User: A loop glutamine on this target, a lipocalin-like protein from Sphingobacterium, meets several heavy-chain residues of an antibody Fv at once. I want to understand the site around it.

Target: MKKTIFNLFVLILTFSMVGCKKDQISDKPISERILGKWTFVSQATETLEPPNPPKVKTKPGETGDYIDFRQDGIIYYVINSSDERQDDYKLNGAEIDIDGGTYTIIELTETSFIMRSIEQEDDITYTTTITLRK

Starting Fv: VH: QVQLVQSGAEVKKPGSSVKVSCKASGYTFRNFTIHWVRQAPGQGLEWIGWIYPDDDETEYNEKFKGKATITADESTNTAYMELSSLRSEDTAVYYCARFDLVEDEAYWGQGTLVTVSS VL: DIQMTQSPSTLSASVGDRVTITCRSSQSLLRKTGDNVLEWYQQKPGKAPKLLIYKASNLQSGVPARFSGSGSGTEFTLTISSLQPDDFATYYCFQTYNRVYTFGQGTKVEVK

Predicted structure:
Amino acid sequence: MKKTIFNLFVLILTFSMVGCKKDQISDKPISERILGKWTFVSQATETLEPPNPPKVKTKPGETGDYIDFRQDGIIYYVINSSDERQDDYKLNGAEIDIDGGTYTIIELTETSFIMRSIEQEDDITYTTTITLRK
Amino acid sequence: QVQLVQSGAEVKKPGSSVKVSCKASGYTFRNFTIHWVRQAPGQGLEWIGWIYPDDDETEYNEKFKGKATITADESTNTAYMELSSLRSEDTAVYYCARFDLVEDEAYWGQGTLVTVSS
Amino acid sequence: DIQMTQSPSTLSASVGDRVTITCRSSQSLLRKTGDNVLEWYQQKPGKAPKLLIYKASNLQSGVPARFSGSGSGTEFTLTISSLQPDDFATYYCFQTYNRVYTFGQGTKVEVK
Repeated sequence: MKKTIFNLFVLILTFSMVGCKKDQISDKPISERILGKWTFVSQATETLEPPNPPKVKTKPGETGDYIDFRQDGIIYYVINSSDERQDDYKLNGAEIDIDGGTYTIIELTETSFIMRSIEQEDDITYTTTITLRK
Repeated sequence: QVQLVQSGAEVKKPGSSVKVSCKASGYTFRNFTIHWVRQAPGQGLEWIGWIYPDDDETEYNEKFKGKATITADESTNTAYMELSSLRSEDTAVYYCARFDLVEDEAYWGQGTLVTVSS
Repeated sequence: DIQMTQSPSTLSASVGDRVTITCRSSQSLLRKTGDNVLEWYQQKPGKAPKLLIYKASNLQSGVPARFSGSGSGTEFTLTISSLQPDDFATYYCFQTYNRVYTFGQGTKVEVK
């Protein structure tokens, strides 16, 4: 079964690397703050299956990769230098549903956009972190 | 708040052109498409097209390709629609609009009457 | 392009009547998100259209509760449960499913 683009798996620690003082959290609604063309920096996937140690895989973005969130409820994206594709999205508070996957917004500033999905199957936890930048 | 203010009414002769403006305020102009809608006297609403100011991408109703040209100027937060080779059936009120389908909001300009008569 | 067809084109009604307007699309307006991307607008002469209903069934803020929307896929209905004097106007359905948007031809609700 083909998963969404956000199930190209790899993990981790995307978060604290973006913190310059020029990055401000806007007073505009989240729906407006996510709009526009974001450079795709990476997809990190952690697989945790006790008693095994966490398995981490990071897929870096290629030059020209992006996710463009539009006001029409559609994302337009290029990942791994593919042809441009599109999917429907829906924003519910700090959650974004994309093609059946649910992501929580972890960070959203003028220049940084990080979202995360956590899925559990039996005793296996899959944590996917998408890192975007402007 | 979000506001769209259009240029004033125009009276034009057949064969000429007109450029209607739509000045936007209260939001990040480049992040939302601006749409143009026509309403001829006594008639319904017709969607003409949109522009995405971030990259000037446009989409048009096939009926208006070659008739309407939509542009945007980020430095003035203004969208434009130019109608070429005007004919009497181009007489209409022309609206600009911003549709936000994520927050489910719509903002309309006040409309610009373009009258084409000899 | 998605065609939008409203019925009826004109409707004569009295204050207090229940009014029903239908709109059919040539393609499903149901997105993978579960939303039907169909709106209803009200327009009075000389004014810009006013959004009443979004995503087929959601009432816009400030719109009286006598207005409701229903339907899914290709068939949609706007209902006014008890027509008021302020409701004599023209109503449009509007699809925003893809990159090319379409209004229905409109339904004029006029006094009987």

Advisor: That is Gln71. Everything here, structures and outcomes alike, is a computed prediction with no binding measurements behind it. H: and L: mark the antibody's heavy and light chains, unprefixed residues are the target's, and numbering is sequential along each chain. Each variant is compared with the current lead, initially the starting Fv.

User: H:Thr28 hydrogen-bonds to Lys28 and Glu32, H:Tyr52 bonds to Asp68 and rests on Arg70, and H:Phe99 grazes Gln71. How do H:p.Thr28Tyr, H:p.Tyr52Asn and H:p.Phe99Leu look together?

Advisor: Very poor; predicted binding deteriorates sharply. The variant has no reliable pose, so neither new contacts nor a culprit can be identified.

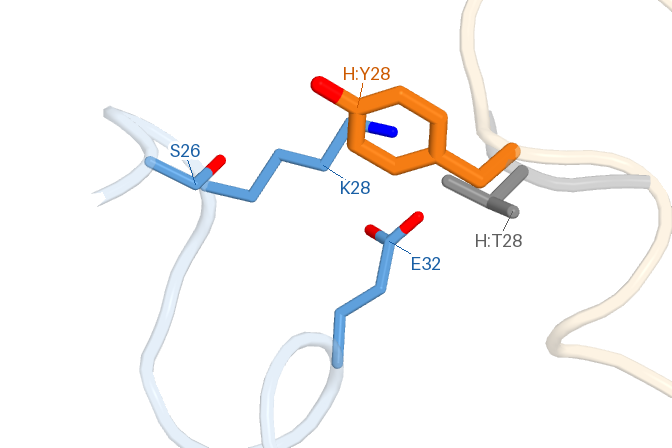
H:p.Thr28Tyr near Lys28 and Glu32, overlaid on the earlier pose, with the old side chain gray, the new one orange and target residues blue. The close-ups each come from a single predicted structure, whose polar contacts are dashed; some don't hold up in repeat predictions, and the text doesn't count them.

User: H:Phe32 lies against Glu32, Leu35 and Gln71, L:Asp35 pairs with Lys90, and L:Arg99 sits near the like-charged Arg70. If I introduce H:p.Phe32His, L:p.Asp35Ala and L:p.Arg99Trp, does predicted binding go down?

Advisor: Yes, it drops steeply. The histidine hydrogen-bonds to Glu32 but leaves Gln71, H:Thr28 loses Glu32, and neither new light-chain residue holds a contact. A polar ring may suit this patch less well, though the three effects can't be separated.

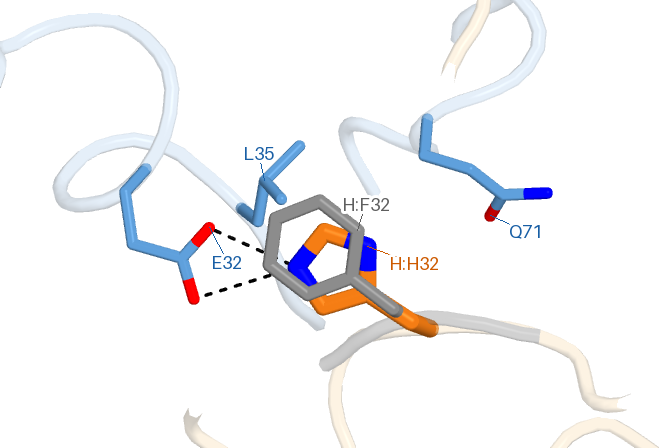
H:p.Phe32His with Glu32, Leu35 and Gln71.

User: H:His35 only brushes Gln71. Classify the predicted effect of H:p.His35Ser on affinity: enhancing, neutral or detrimental?

Advisor: Neutral. Serine makes no lasting contact, while H:Tyr52 settles against Asp68 and the H:Phe99 backbone bonds to Gln71. The histidine probably contributes little, and the lead stays as it is.

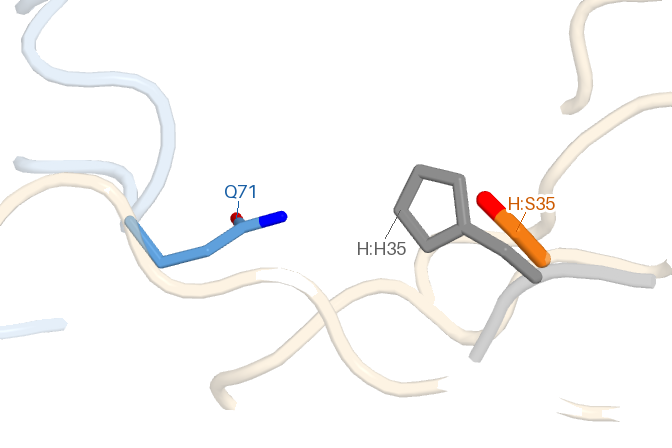
H:p.His35Ser beside Gln71.

User: H:Asp54 has no stable contact, and L:Thr33 lies against Asp88, Tyr89 and Lys90. Should H:p.Asp54Glu and L:p.Thr33Tyr be kept?

Advisor: Yes; the pair is predicted to boost binding and becomes the current lead. The tyrosine keeps the threonine's partners, reaches Asp97 and hydrogen-bonds to the backbone of Asp99 and Gly100, although L:Lys32 loses its salt bridge to Asp99. H:Glu54 merely approaches the like-charged Asp68. The tyrosine's reach is the likelier explanation, but it isn't tested alone.

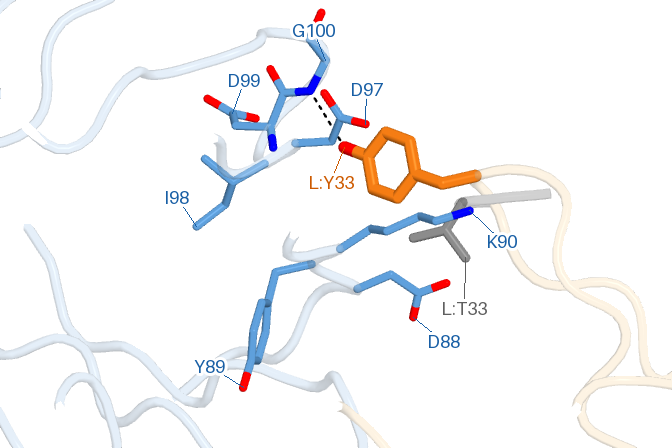
L:p.Thr33Tyr with Asp88, Tyr89, Lys90, Asp97, Asp99 and Gly100.

User: In this lead, H:Tyr52 rests on Arg70 and H:Glu57 forms a salt bridge with it. True or false: H:p.Tyr52Ser with H:p.Glu57Pro weakens predicted binding.

Advisor: True, and by a lot. Both replacements scarcely reach Arg70, and H:Thr28 lets go of Glu32. A new salt bridge from H:Asp55 to Lys37 apparently can't make up for stripping Arg70 of both a ring and a countercharge.

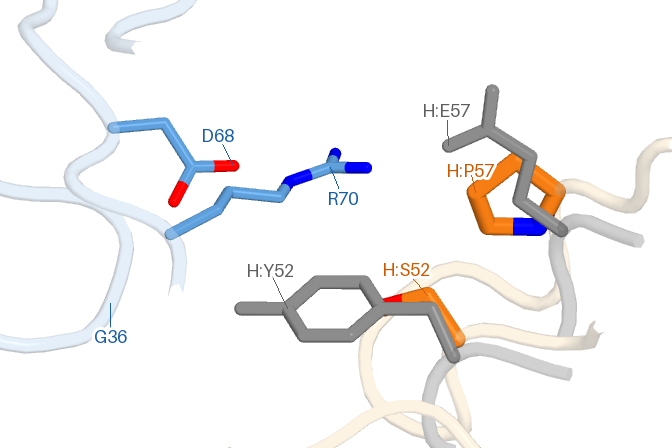
H:p.Tyr52Ser and H:p.Glu57Pro with Asp68 and Arg70.

User: How does H:p.Tyr52Ser look alone, changing only the ring that lies on Arg70?

Advisor: Poor; modelled binding deteriorates, though less than with the pair. Serine hardly touches Arg70, and H:Asp55 ends up near Asp68, acid beside acid. A broad ring seems to suit the arginine, and the comparison suggests the proline did additional harm.

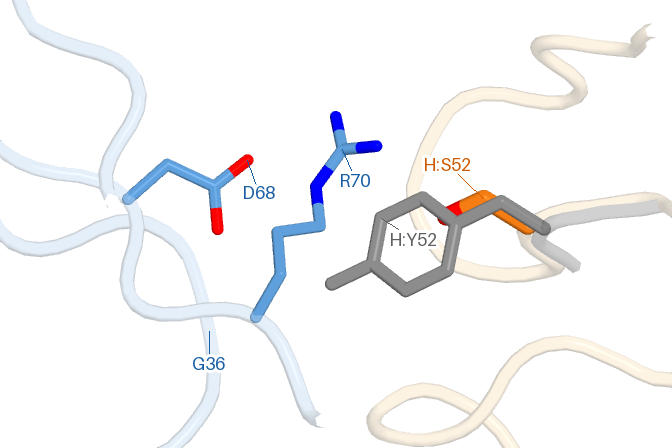
H:p.Tyr52Ser with Asp68 and Arg70.

User: H:Glu57 pairs with Arg70. H:Val102, in CDR-H3, contacts Ser31, Gln71, Tyr89 and Leu91 and shares a backbone hydrogen bond with Gln71. If I introduce H:p.Glu57Leu and H:p.Val102Ser, does predicted binding go down?

Advisor: Yes, it drops. Leucine can't form the salt bridge, serine only skims Ser31 and Gln71, and neighbouring H:Leu101 loses its own backbone bond to Gln71. Either the missing charge or the loosened loop could be responsible.

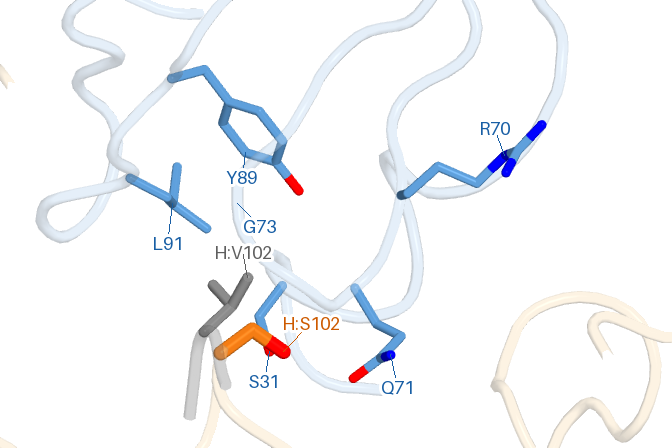
H:p.Val102Ser with Ser31, Gln71, Tyr89 and Leu91.

User: H:Thr28 bonds to Glu32, H:Phe32 covers Glu32, Leu35 and Gln71, and H:Tyr52 lies on Arg70. How would you classify H:p.Thr28Asp, H:p.Phe32Met and H:p.Tyr52Glu together?

Advisor: Strongly detrimental to predicted affinity. Methionine keeps the phenylalanine's partners, but the aspartate retains only a backbone bond to Glu32, and H:Val102 loses its backbone bond to Gln71. H:Glu52 finds no steady partner, even with a charge opposite to Arg70's. That fits a need for the ring, though the other mutations may share the blame.

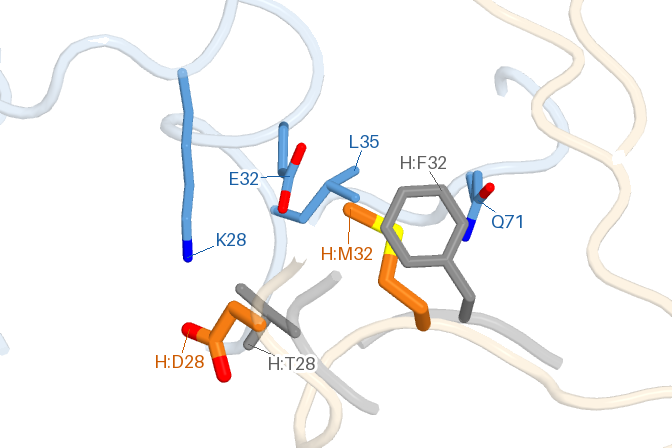
H:p.Phe32Met and H:p.Thr28Asp with Lys28, Glu32, Leu35 and Gln71.

User: H:Asp100, in CDR-H3, makes only glancing contact with Gln71. Should H:p.Asp100Trp be adopted?

Advisor: Yes; it is expected to strengthen binding, and this variant is now the current lead. Tryptophan spreads across Ser31, Glu32, Leu35 and Gln71, while H:Val102 gives up some packing. In CDR-H2, H:Tyr52 bonds to Asp68 and H:Glu54 moves against Lys37. The large ring probably fills underused space between the target's short helix and Gln71, and it also removes an acid from the vicinity of Glu32.

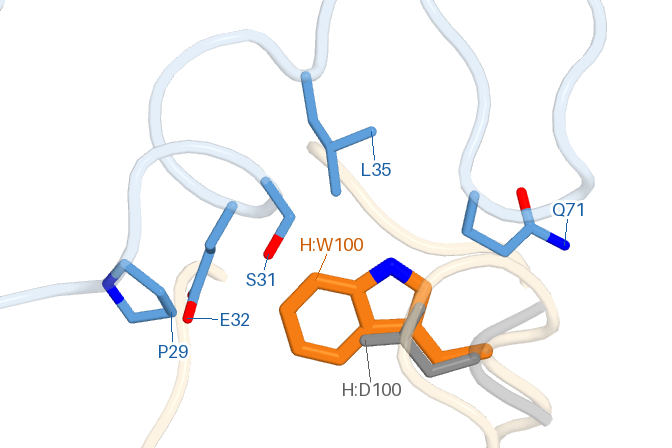
H:p.Asp100Trp with Ser31, Glu32, Leu35 and Gln71.

User: H:Glu57 pairs with Arg70, H:Leu101 touches Asp72 and bonds backbone to backbone with Gln71, and L:Leu30 has no regular partner. True or false: combining H:p.Glu57Asp, H:p.Leu101Ile and L:p.Leu30Gln weakens predicted binding.

Advisor: False, it becomes stronger, and all three pass into the current lead. The aspartate and isoleucine keep their predecessors' contacts, and the glutamine makes none that last. The H:Phe99 backbone gains a bond to Gln71 while the H:Thr28 backbone loses one to Glu32. These contacts don't clearly explain the gain.

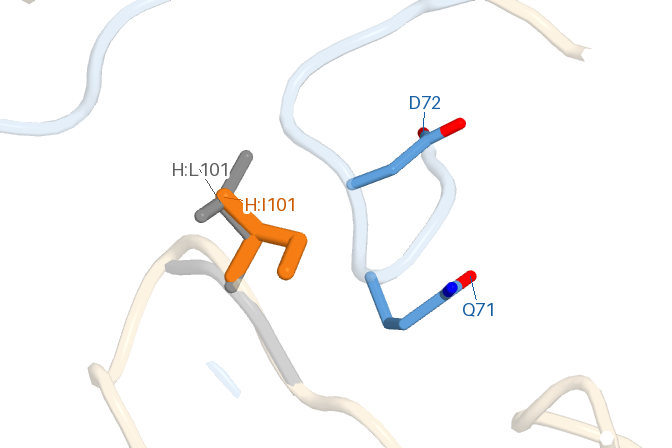
H:p.Leu101Ile with Gln71 and Asp72.

User: H:Thr33 hydrogen-bonds to Gln71 and sits against it, and H:Trp100 spans Ser31, Glu32, Leu35 and Gln71. How do H:p.Thr33Asp and H:p.Trp100Asp look?

Advisor: Very poor; computed binding falls sharply. H:Asp100 touches only Gln71. H:Asp33 keeps the threonine's contacts but puts a negative charge near Asp72, and CDR-H2 loses its hold on Lys37. Removing the tryptophan presumably undoes its earlier benefit, and repulsion may add to the cost.

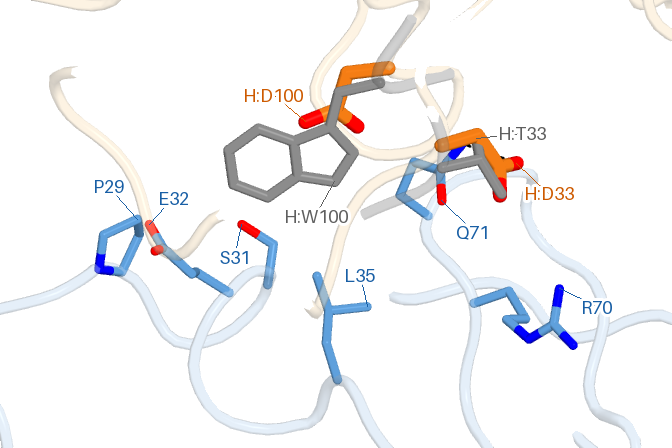
H:p.Trp100Asp and H:p.Thr33Asp with Ser31, Glu32, Leu35 and Gln71.

User: H:Asp55 now bridges to Lys37 and Arg70, close to Asp68. L:Tyr33 stretches from Asp88, Tyr89 and Lys90 to Asp97, Asp99 and Gly100. With H:p.Asp55Tyr and L:p.Tyr33Asn, does predicted binding go down?

Advisor: Yes, it drops. H:Tyr55 lies against Lys37, Asp68 and Arg70 and bonds to Asp68, but the salt bridges are gone and H:Tyr52 loses Asp68. L:Asn33 reaches only Lys90. Both the lost charge pairing and the shorter light-chain residue are plausible causes.

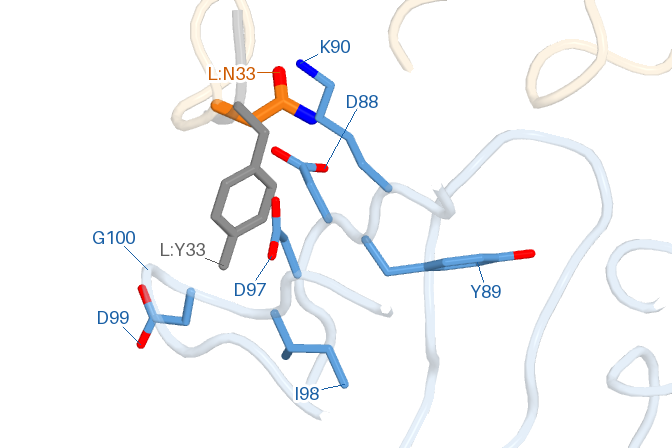
L:p.Tyr33Asn with Asp88, Tyr89, Lys90, Asp97, Asp99 and Gly100.

User: L:Arg31, in CDR-L1, hydrogen-bonds to the backbone of Asp72 and leans on Ile74 and Asp88. Is L:p.Arg31Leu enhancing, neutral or detrimental?

Advisor: Severely detrimental in the prediction, with the complex no longer placed reliably. The arginine probably anchors this loop: it is long, donates hydrogen bonds and brings positive charge to an acidic surface. Leucine offers none of that.

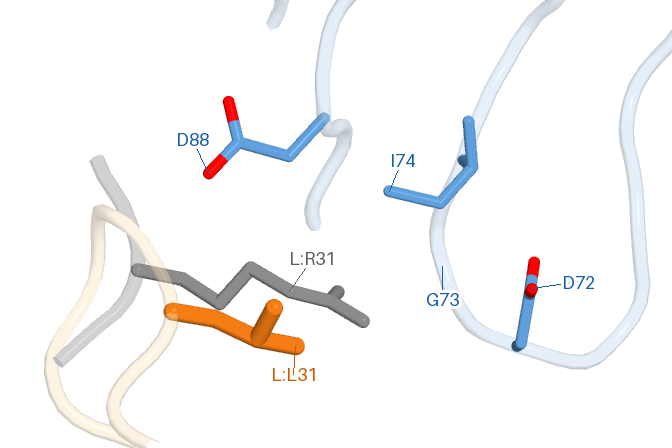
L:p.Arg31Leu with Asp72, Gly73, Ile74 and Asp88.

User: H:Glu54 rests against Lys37, and L:Tyr101 lightly touches Gln71 and Asp72. Should H:p.Glu54Lys and L:p.Tyr101Phe be taken up?

Advisor: No; together they are predicted to undermine binding. The new lysine hardly meets Lys37, perhaps because the charges repel, and the phenylalanine has no steady contact. The missing hydroxyl could matter too.

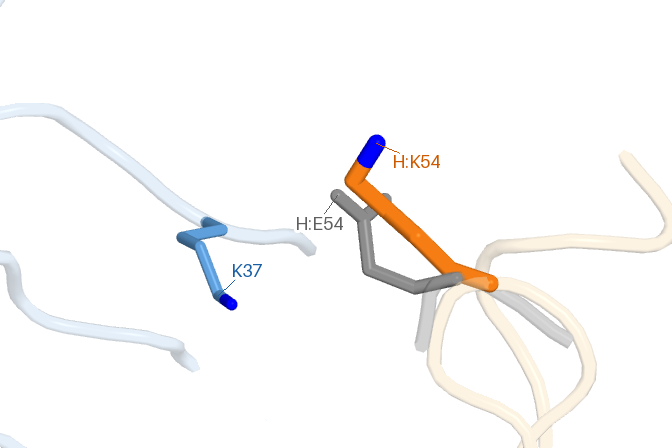
H:p.Glu54Lys beside Lys37.

User: L:Asp35 forms a salt bridge with Lys90. True or false: L:p.Asp35Glu weakens predicted binding.

Advisor: False; it barely shifts, and the lead is unchanged. Glutamate lies against Lys90 without forming the salt bridge, which suggests that exact pairing is dispensable.

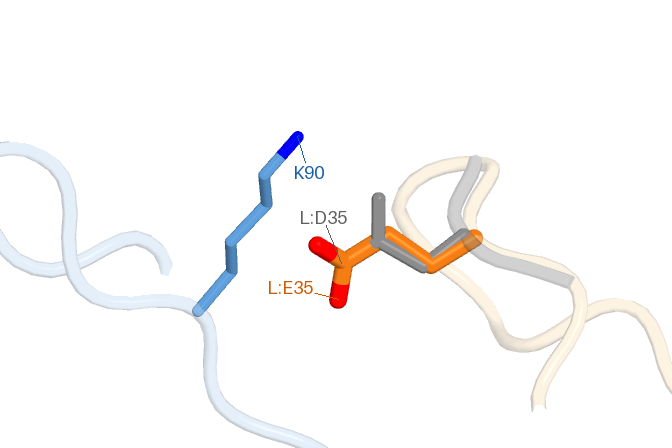
L:p.Asp35Glu beside Lys90.

User: Which design comes out best overall?

Advisor: The current lead, carrying H:p.Asp54Glu, H:p.Glu57Asp, H:p.Asp100Trp, H:p.Leu101Ile, L:p.Leu30Gln and L:p.Thr33Tyr. It has a confidently modelled interface and is predicted to bind far better than the starting Fv.

Final Fv: VH: QVQLVQSGAEVKKPGSSVKVSCKASGYTFRNFTIHWVRQAPGQGLEWIGWIYPEDDDTEYNEKFKGKATITADESTNTAYMELSSLRSEDTAVYYCARFWIVEDEAYWGQGTLVTVSS VL: DIQMTQSPSTLSASVGDRVTITCRSSQSLQRKYGDNVLEWYQQKPGKAPKLLIYKASNLQSGVPARFSGSGSGTEFTLTISSLQPDDFATYYCFQTYNRVYTFGQGTKVEVK

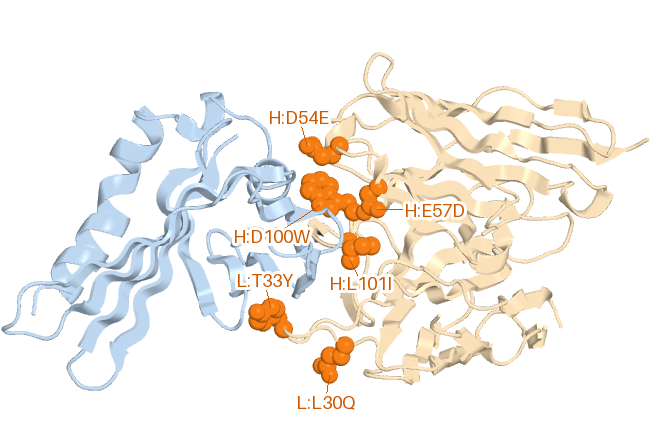
The final complex, with the target pale blue, the Fv pale orange and side chains that differ from the start as orange spheres.

User: So what does this target want from a binder?

Advisor: The predictions favor surrounding Gln71 with H:Phe32, H:Thr33 and backbone hydrogen bonds from CDR-H3. Single mutations give the clearest support for three side chains: a large aromatic at H:100 covering Ser31, Glu32 and Leu35, tyrosine at H:52 against Arg70, and arginine at L:31 between Asp72 and Asp88.

With less certainty, because the mutations come in groups, they favor tyrosine at L:33 reaching the backbone of Asp99 and Gly100, and acids at H:54, H:55 and H:57 facing Lys37 and Arg70. H:35 tolerates serine, and L:35 takes either acid.

They argue against shrinking the residues at H:52 and H:100 or putting leucine at L:31. More tentatively, avoid small polar residues at L:33 and H:102, an acid at H:33 near Asp72, and a lysine at H:54 facing Lys37.